# Side-chain chemistry at the surface of a GNAT acetyltransferase

A binder to this site must cover a hydrophobic patch bordered by charges and exposed backbone, replacing any water it displaces with suitable polar partners. The target is a GNAT family acetyltransferase from an unclassified Hyphomicrobiales bacterium, and the binder is a helical protein of 75 residues. All structures and binding outcomes here are computed, not measured.

Target sequence: MVEASVRIEERLTPEDQRLTFDRLLAFNVAVAGPLGHRELFVSLRQDEELCGACIGRTYWEWLFVDMLWVGDGFRKRGFGKALLGKAEDEARARGCRNVYLDTFSFQAPEFYRRLGYVQFGRLADFPKGHSRHFLTKEL

Starting binder: VSKEERDEDNLEFLKRAEKDIRKRVRKARKAGGAAAERELEAVRSYISLLAWHFRRQLNSRAYDQARELLDELFN

Structure prediction before any mutation:
């Protein structure tokens, strides 16, 4: 019998990547039920120009907010709240009950707190001299 | 491993997955019914998850192809 071994590889083949991806997904779905994964995009535009966006996804009736950005000329005018609010409304319409995200101490954690998000985790020195905060909100 | 090599691996990943995806959709649409509807939703979710994965890797070619497949099969 050949022993199994653990090693670092520079990369996995496409077949090995897909096997890993599919096997983990199948296990998760078998335990927790259908993922229901959908992307979610909200834009702020002036004419055709993108001036801000909220990018996330919904799965297992949760919203994950991956990115929230407002262009320099559009900050402090309520557009961040509007973008995030629209994403939350869409997530509610999809049947989501909660939202989560993370943000760094040097970004805008107070912005989210004022919008009803509560911290459930913090990682110190991520990056060094800063912290990473994990926030959630009931929809 | 260069970014170009990684991007080609992801495109090959998607190419192989697409063959299986199309087979699953065709079979489900031919069969119909509640079980077929659950299968179609599972496939939609799978393509959506692949797209998110490729976006996180900054592979716009694989992302675009996954989005095009999703749009083609599910409008």
């Amino acid at each position: 019998m050949v022993e199994a071994s653990v090693r670092i590889e520079e990369r996995l083949t496409p077949e090995d990547q897909r096997l890993t991806f599919d096997r983990l997904l199948a296990f998760n779905v078998a335990v927790a039920g259908p993922l229901g994964h959908r992307e979610l995009f909200v834009s702020l535009r002036q004419d055709e120009e993108l001036c801000g966006a909220c990018i996330g996804r919904t799965y297992w009736e949760w919203l994950f907010v991956d990115m929230l950005w407002v262009g320099d000329g559009f900050r402090k005018r309520g557009f961040g709240k509007a973008l995030l609010g629209k994403a939350e409304d869409e997530a509610r319409a999809r049947g989501c009950r909660n939202v989560y995200l993370d943000t760094f101490s040097f970004q805008a954690p107070e912005f989210y707190r004022r919008l009803g998000y509560v911290q459930f985790g913090r990682l110190a020195d991520f990056p060094k001299g800063h912290s990473r905060h994990f926030l959630t909100k009931e929809l | 491993v260069s970014k170009e090599e990684r991007d080609e691996d992801n495109l090959e990943f998607l190419k192989r997955a697409e063959k299986d995806i199309r087979k699953r959709v065709r079979k489900a649409r031919k069969a119909g019914g509640a079980a077929a509807e659950r299968e179609l939703e599972a496939v939609r979710s799978y393509i959506s998850l692949l797209a998110w994965h490729f976006r996180r890797q900054l592979n716009s070619r694989a992302y675009d192809q996954a989005r095009e497949l999703l749009d083609e099969l599910f409008n």

On the target, F21 and L25 lie on a helix beside R18 and D22, while a loop from L35 to H37 leads into a strand bearing R38 and E39. Each trial is compared with the parent sequence, the best design up to that point.

## 1. D9E+L49W

The predicted effect of D9E+L49W is a large decrease in binding. In the parent, D9 of helix 1 pairs with target R11, and L49 of helix 2 nestles among target F21, L25, L35 and H37. The variant cannot be placed reliably, possibly because tryptophan overfills that space.

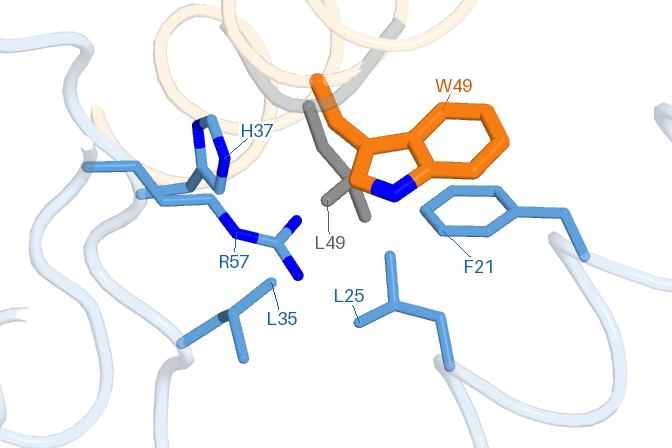
L49W near target F21, L25, L35 and H37, with the old side chain gray, the new one orange and target residues blue. Throughout, dashed lines are the polar contacts of just the one model drawn; some don't hold up in repeat predictions, and the text doesn't count them.

## 2. E5L+R16K+S45D

E5L+R16K+S45D is predicted to destabilize the complex. Binder E5 grazes target R11, R16 pairs with target E15, and S45 hydrogen-bonds to the target backbone at G36 and H37. No dependable arrangement emerges afterwards; a charge may be awkward so near the backbone.

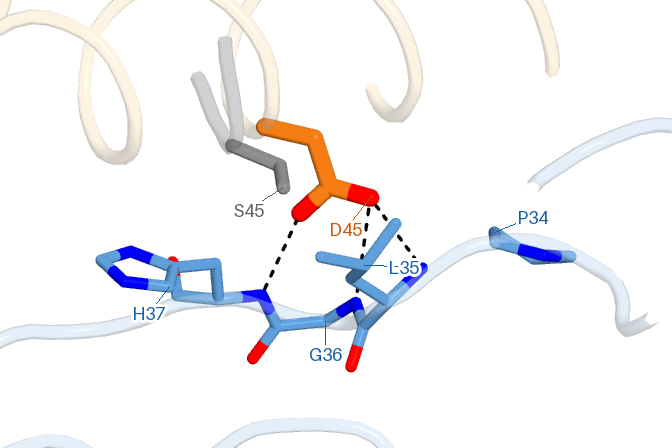
S45D beside target L35, G36 and H37.

## 3. D9V+W52E+Y63H

D9V+W52E+Y63H is expected to weaken the complex greatly. It removes the acid that pairs with target R11, the indole lying against target H37 and R57, and the tyrosine bonded to target E39. With the variant's position uncertain, these losses cannot be separated.

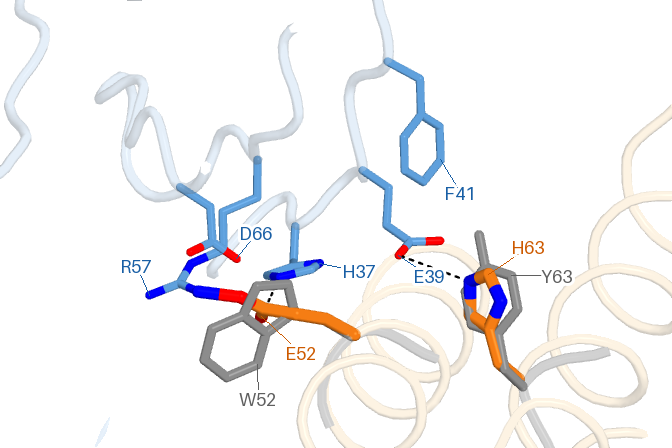
W52E+Y63H near target H37, E39 and R57.

## 4. E41N+S45N+L50H

Against the parent sequence, E41N+S45N+L50H likely loses heavily on binding. Binder E41 gives up the charge that pairs with target R38, the backbone-bonding S45 grows, and L50 turns polar beside target F21. Any of these could explain why no convincing complex is modelled.

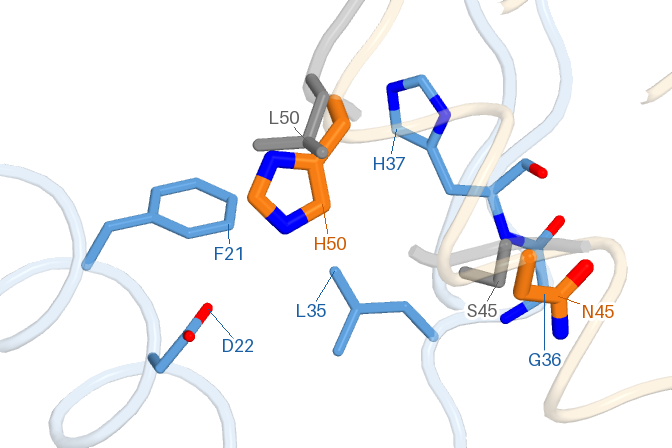
S45N+L50H near target F21, G36 and H37.

## 5. N10I+E41D+L50V

For N10I+E41D+L50V, computed binding falls sharply and the geometry is unresolved. Binder N10 only brushes target Q17. The other replacements keep their chemistry but shorten the side chains, which may no longer reach target R38 and F21.

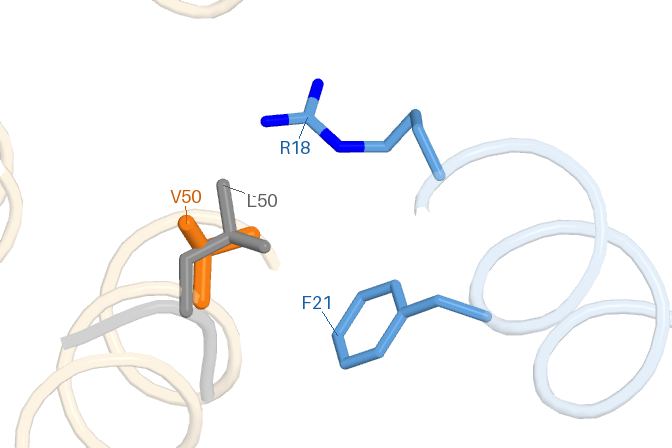
L50V beside target R18 and F21.

## 6. S48E+A51L+W52Y

S48E+A51L+W52Y strongly destabilizes the modelled complex, leaving its arrangement in doubt. Binder S48 hydrogen-bonds to target H37 and to the backbone of H37 and E39. Glutamate plausibly crowds this spot, although leucine also adds bulk near target E39 and tyrosine offers target H37 and R57 a smaller ring.

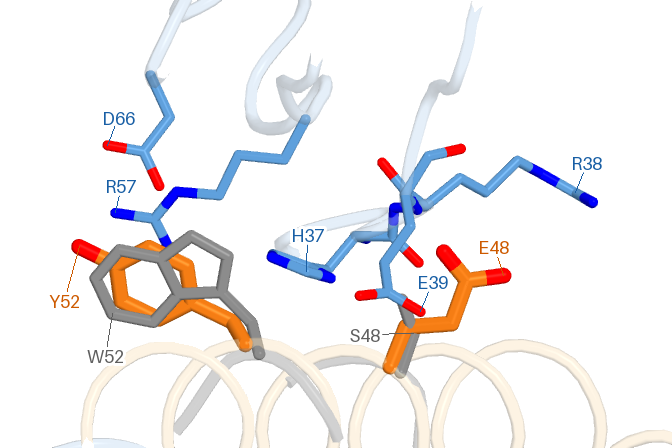
W52Y+S48E, laid onto the earlier design's pose, near target H37, E39 and R57.

## 7. E5D+D9Y+E12R

E5D+D9Y+E12R is expected to weaken the complex, and the variant finds no settled position. These helix 1 acids lie by target R11 and P14. Removing the D9 salt bridge while adding arginine probably makes the helix a poorer electrostatic match for target R11.

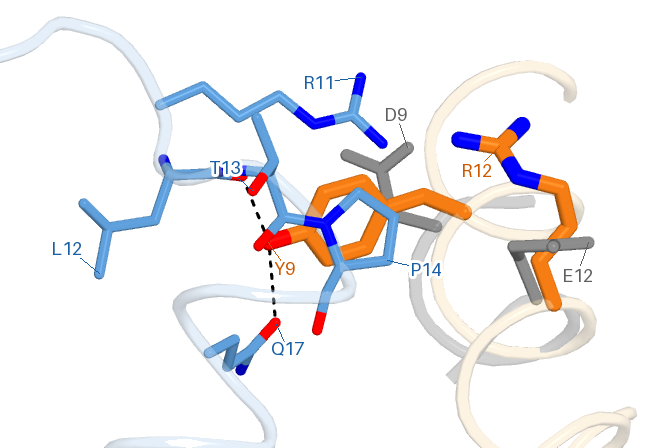
D9Y+E12R near target R11 and P14.

## 8. R16L+H53Y

Against the parent sequence, R16L+H53Y likely wins on binding, and it becomes the new parent. Leucine surrenders the salt bridge to target E15 but rests against both E15 and P14. Tyrosine keeps histidine's contact with target F21 and adds a hydrogen bond to target Q17, while binder R55 gains a salt bridge to target E39. Nonpolar coverage may outweigh the lost ion pair, but neither replacement is tested alone.

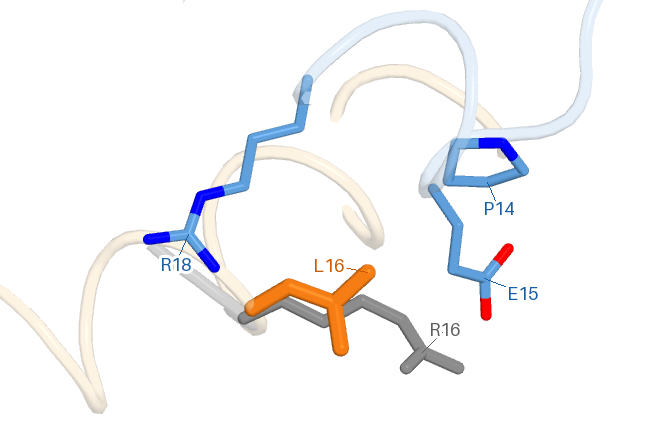
R16L beside target P14, E15 and R18.

## 9. E5R+Y46F

Predicted binding decreases with E5R+Y46F. Binder E5, which pairs with target R11 in this parent, becomes a like charge beside it. Phenylalanine at binder position 46 still meets target F21 and L25 but lacks the hydroxyl that bonds to target D22. Both changes plausibly contribute.

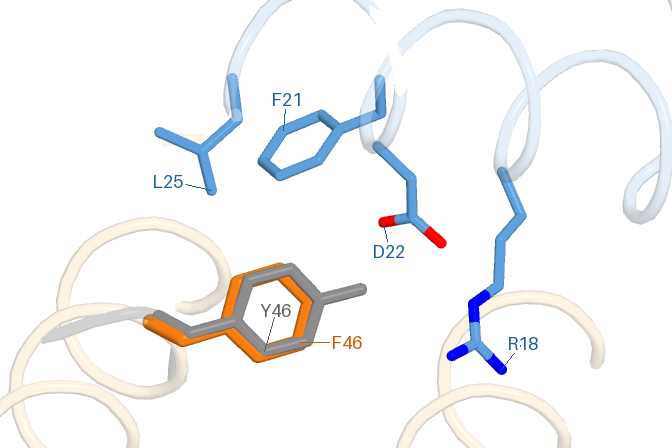
Y46F near target F21, D22 and L25.

## 10. A17W+R44W

A17W+R44W is predicted to destabilize the complex severely. Binder A17 sits against target R18, and R44 bonds to the backbone of target H37 despite lying near the like charge of R38. The variant yields no trustworthy complex, suggesting that at least one site lacks room for an indole.

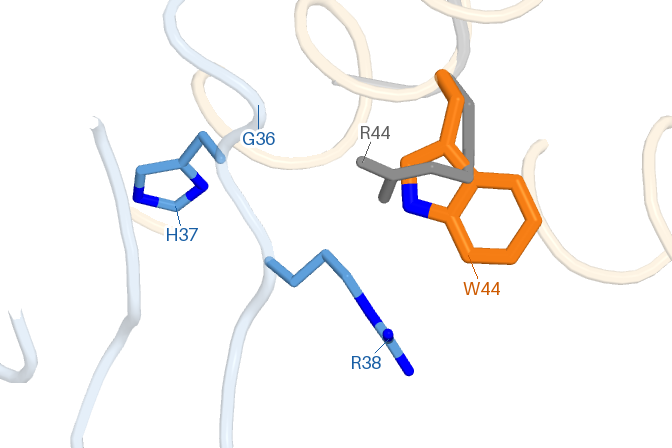
R44W beside target G36, H37 and R38.

## 11. N10E+A17S+L58E

N10E+A17S+L58E is expected to strengthen the complex and is carried forward. Serine turns alanine's simple contact with target R18 into a hydrogen bond while adding little bulk. Binder position 10 still only skims target Q17, and 58 makes no lasting contact. The new bond is an appealing but incomplete explanation, since binder L16, R44 and Y53 each lose a hydrogen bond.

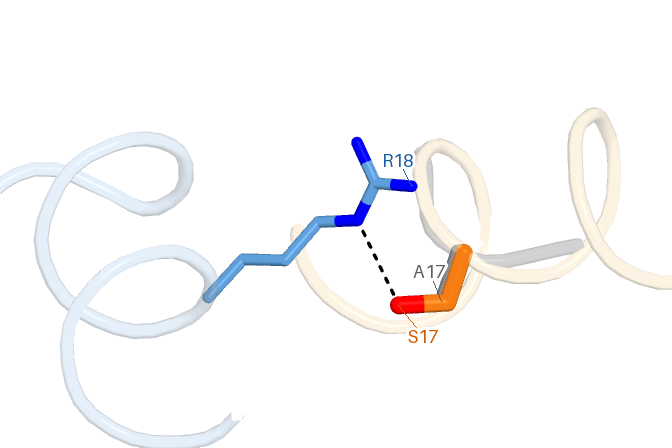
A17S beside target R18.

## 12. S45D+L49V

Against the parent sequence, S45D+L49V likely loses by a wide margin on binding. Aspartate still bonds to the target loop backbone, now including L35. Valine keeps target F21 and H37 but no longer reaches L25 or L35, and binder S48 loses its bond to the backbone of target E39. An underfilled hydrophobic patch is a reasonable inference, though the added charge may also cost.

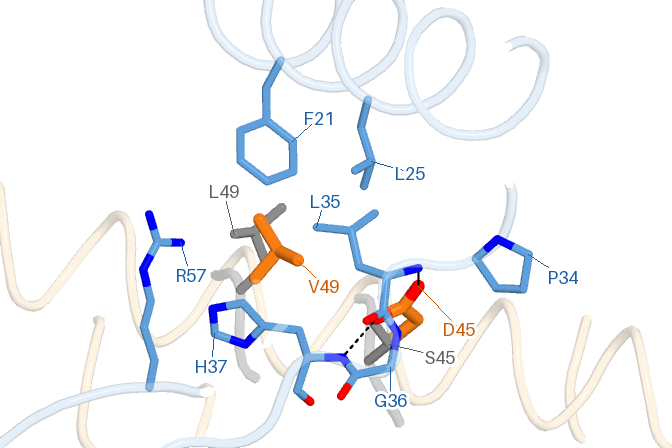
L49V+S45D among target F21, L25, L35, G36 and H37.

## 13. L16F+S45A+L49Y

L16F+S45A+L49Y brings a large decrease in predicted binding, with no reliable placement. Alanine removes the hydroxyl facing the target loop, and rings replace the leucines that meet target P14 and F21 respectively. Binder position 49 may need leucine's particular shape, although it never changes alone.

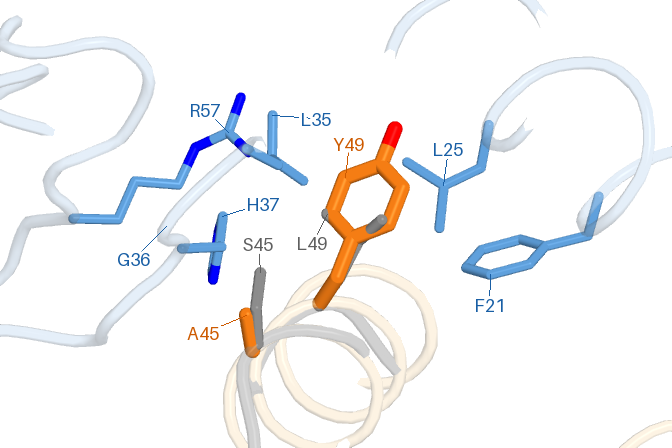
L49Y+S45A near target F21, L25, G36 and H37.

## 14. I21V+Y63S+N75G

I21V+Y63S+N75G is predicted to stabilize the complex and becomes the parent sequence. Binder positions 21 and 75 have no persistent target contact before or after. Serine in helix 3 abandons tyrosine's contact and hydrogen bond with target E39, while binder R44 regains its bond to the backbone of target H37. Y63 thus appears dispensable, but the contacts do not clearly explain the gain.

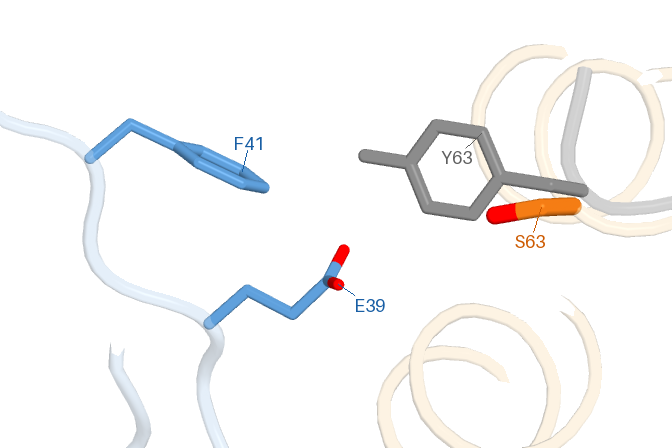
Y63S near target E39 and F41.

## 15. E41I+S48M

E41I+S48M is expected to weaken the complex greatly, and its orientation is undetermined. Binder E41 by now only grazes target G36, whereas S48 bonds to target H37 and E39. Methionine, longer and lacking a hydroxyl, is therefore the likelier cause.

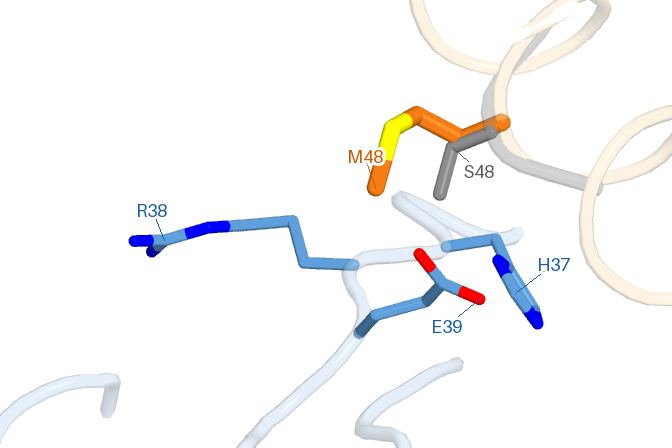
S48M beside target H37, R38 and E39.

## 16. D9E+E12S+F13L

Against the parent sequence, D9E+E12S+F13L likely loses substantially on binding. Binder E9 fails to keep the salt bridge to target R11, and S12 leaves target P14. Binder F13 spans target P14, Q17, R18 and F21, but leucine reaches only P14 and E15. Binder V1 also detaches and R6 approaches target R11, suggesting that helix 1 shifts when these anchors go.

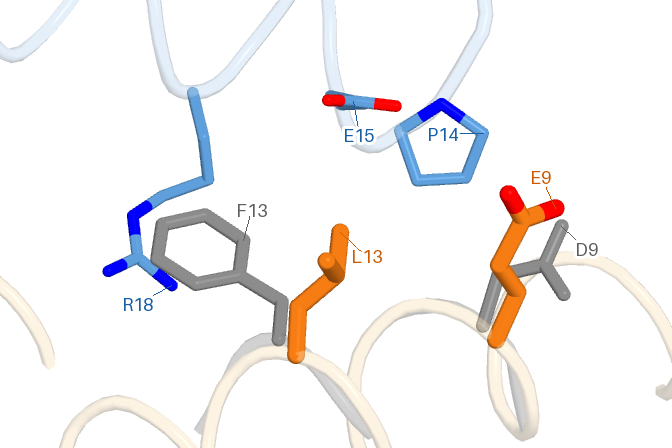
F13L+D9E near target P14, E15 and R18, with the old binder laid onto the new pose.

## 17. E10P+E41N+Y53K

Computed binding drops steeply with E10P+E41N+Y53K. Binder positions 10 and 41 lose only marginal contacts, and lysine still touches target F21, though without an aromatic face. Binder F13 leaves target P14, and R44 loses its backbone bond to target H37. Proline may distort helix 1, but its share is not isolated.

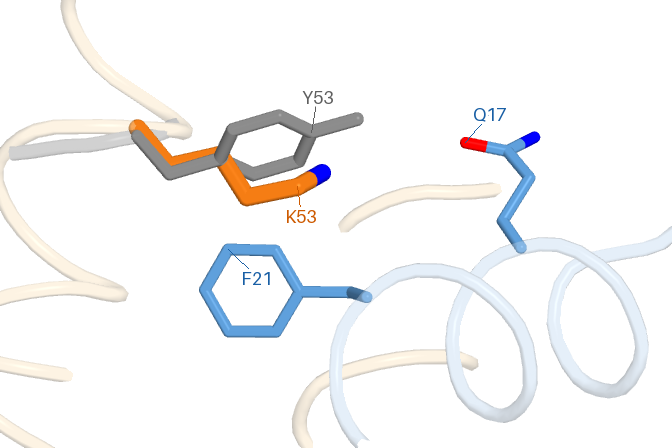
Y53K near target Q17 and F21.

## The resulting interface

The best design, from trial 14, carries N10E+R16L+A17S+I21V+H53Y+L58E+Y63S+N75G. It is predicted to bind far better than the starting binder, with a confidently modelled interface.

Final binder: VSKEERDEDELEFLKLSEKDVRKRVRKARKAGGAAAERELEAVRSYISLLAWYFRRQENSRASDQARELLDELFG

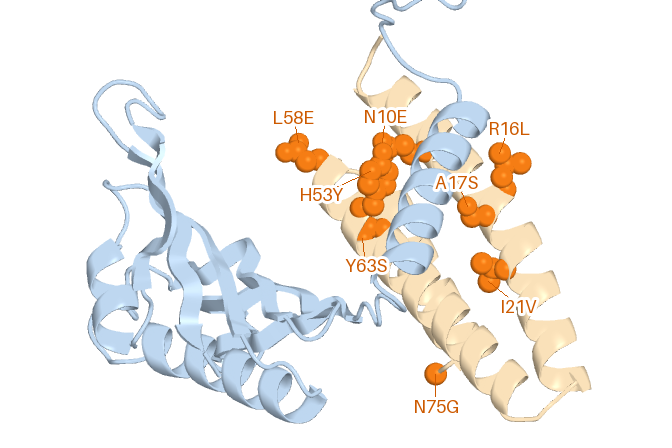
The whole final complex, with the target pale blue, the binder pale orange and side chains that differ from the start as orange spheres.

Because replacements come in groups, preferences at single positions remain inferences. The predictions favor enclosing target F21 with binder F13, Y46, L49, L50 and Y53, with leucine at 49 also reaching target L25 and L35. They favor small hydroxyl side chains at binder 45 and 48 against the target backbone from G36 to E39, and tryptophan at 52 against target H37 and R57.

At the rim, the favored binder offers D9 to target R11, L16 to the E15 region, S17 and D20 to R18, and the Y46 hydroxyl to D22. Its arginines at 55, 56 and 67 meet target E39 and D66. The predictions argue against resizing binder L49, shrinking F13 or L50, replacing either loop-facing serine, putting proline in helix 1, or adding positive charge near target R11.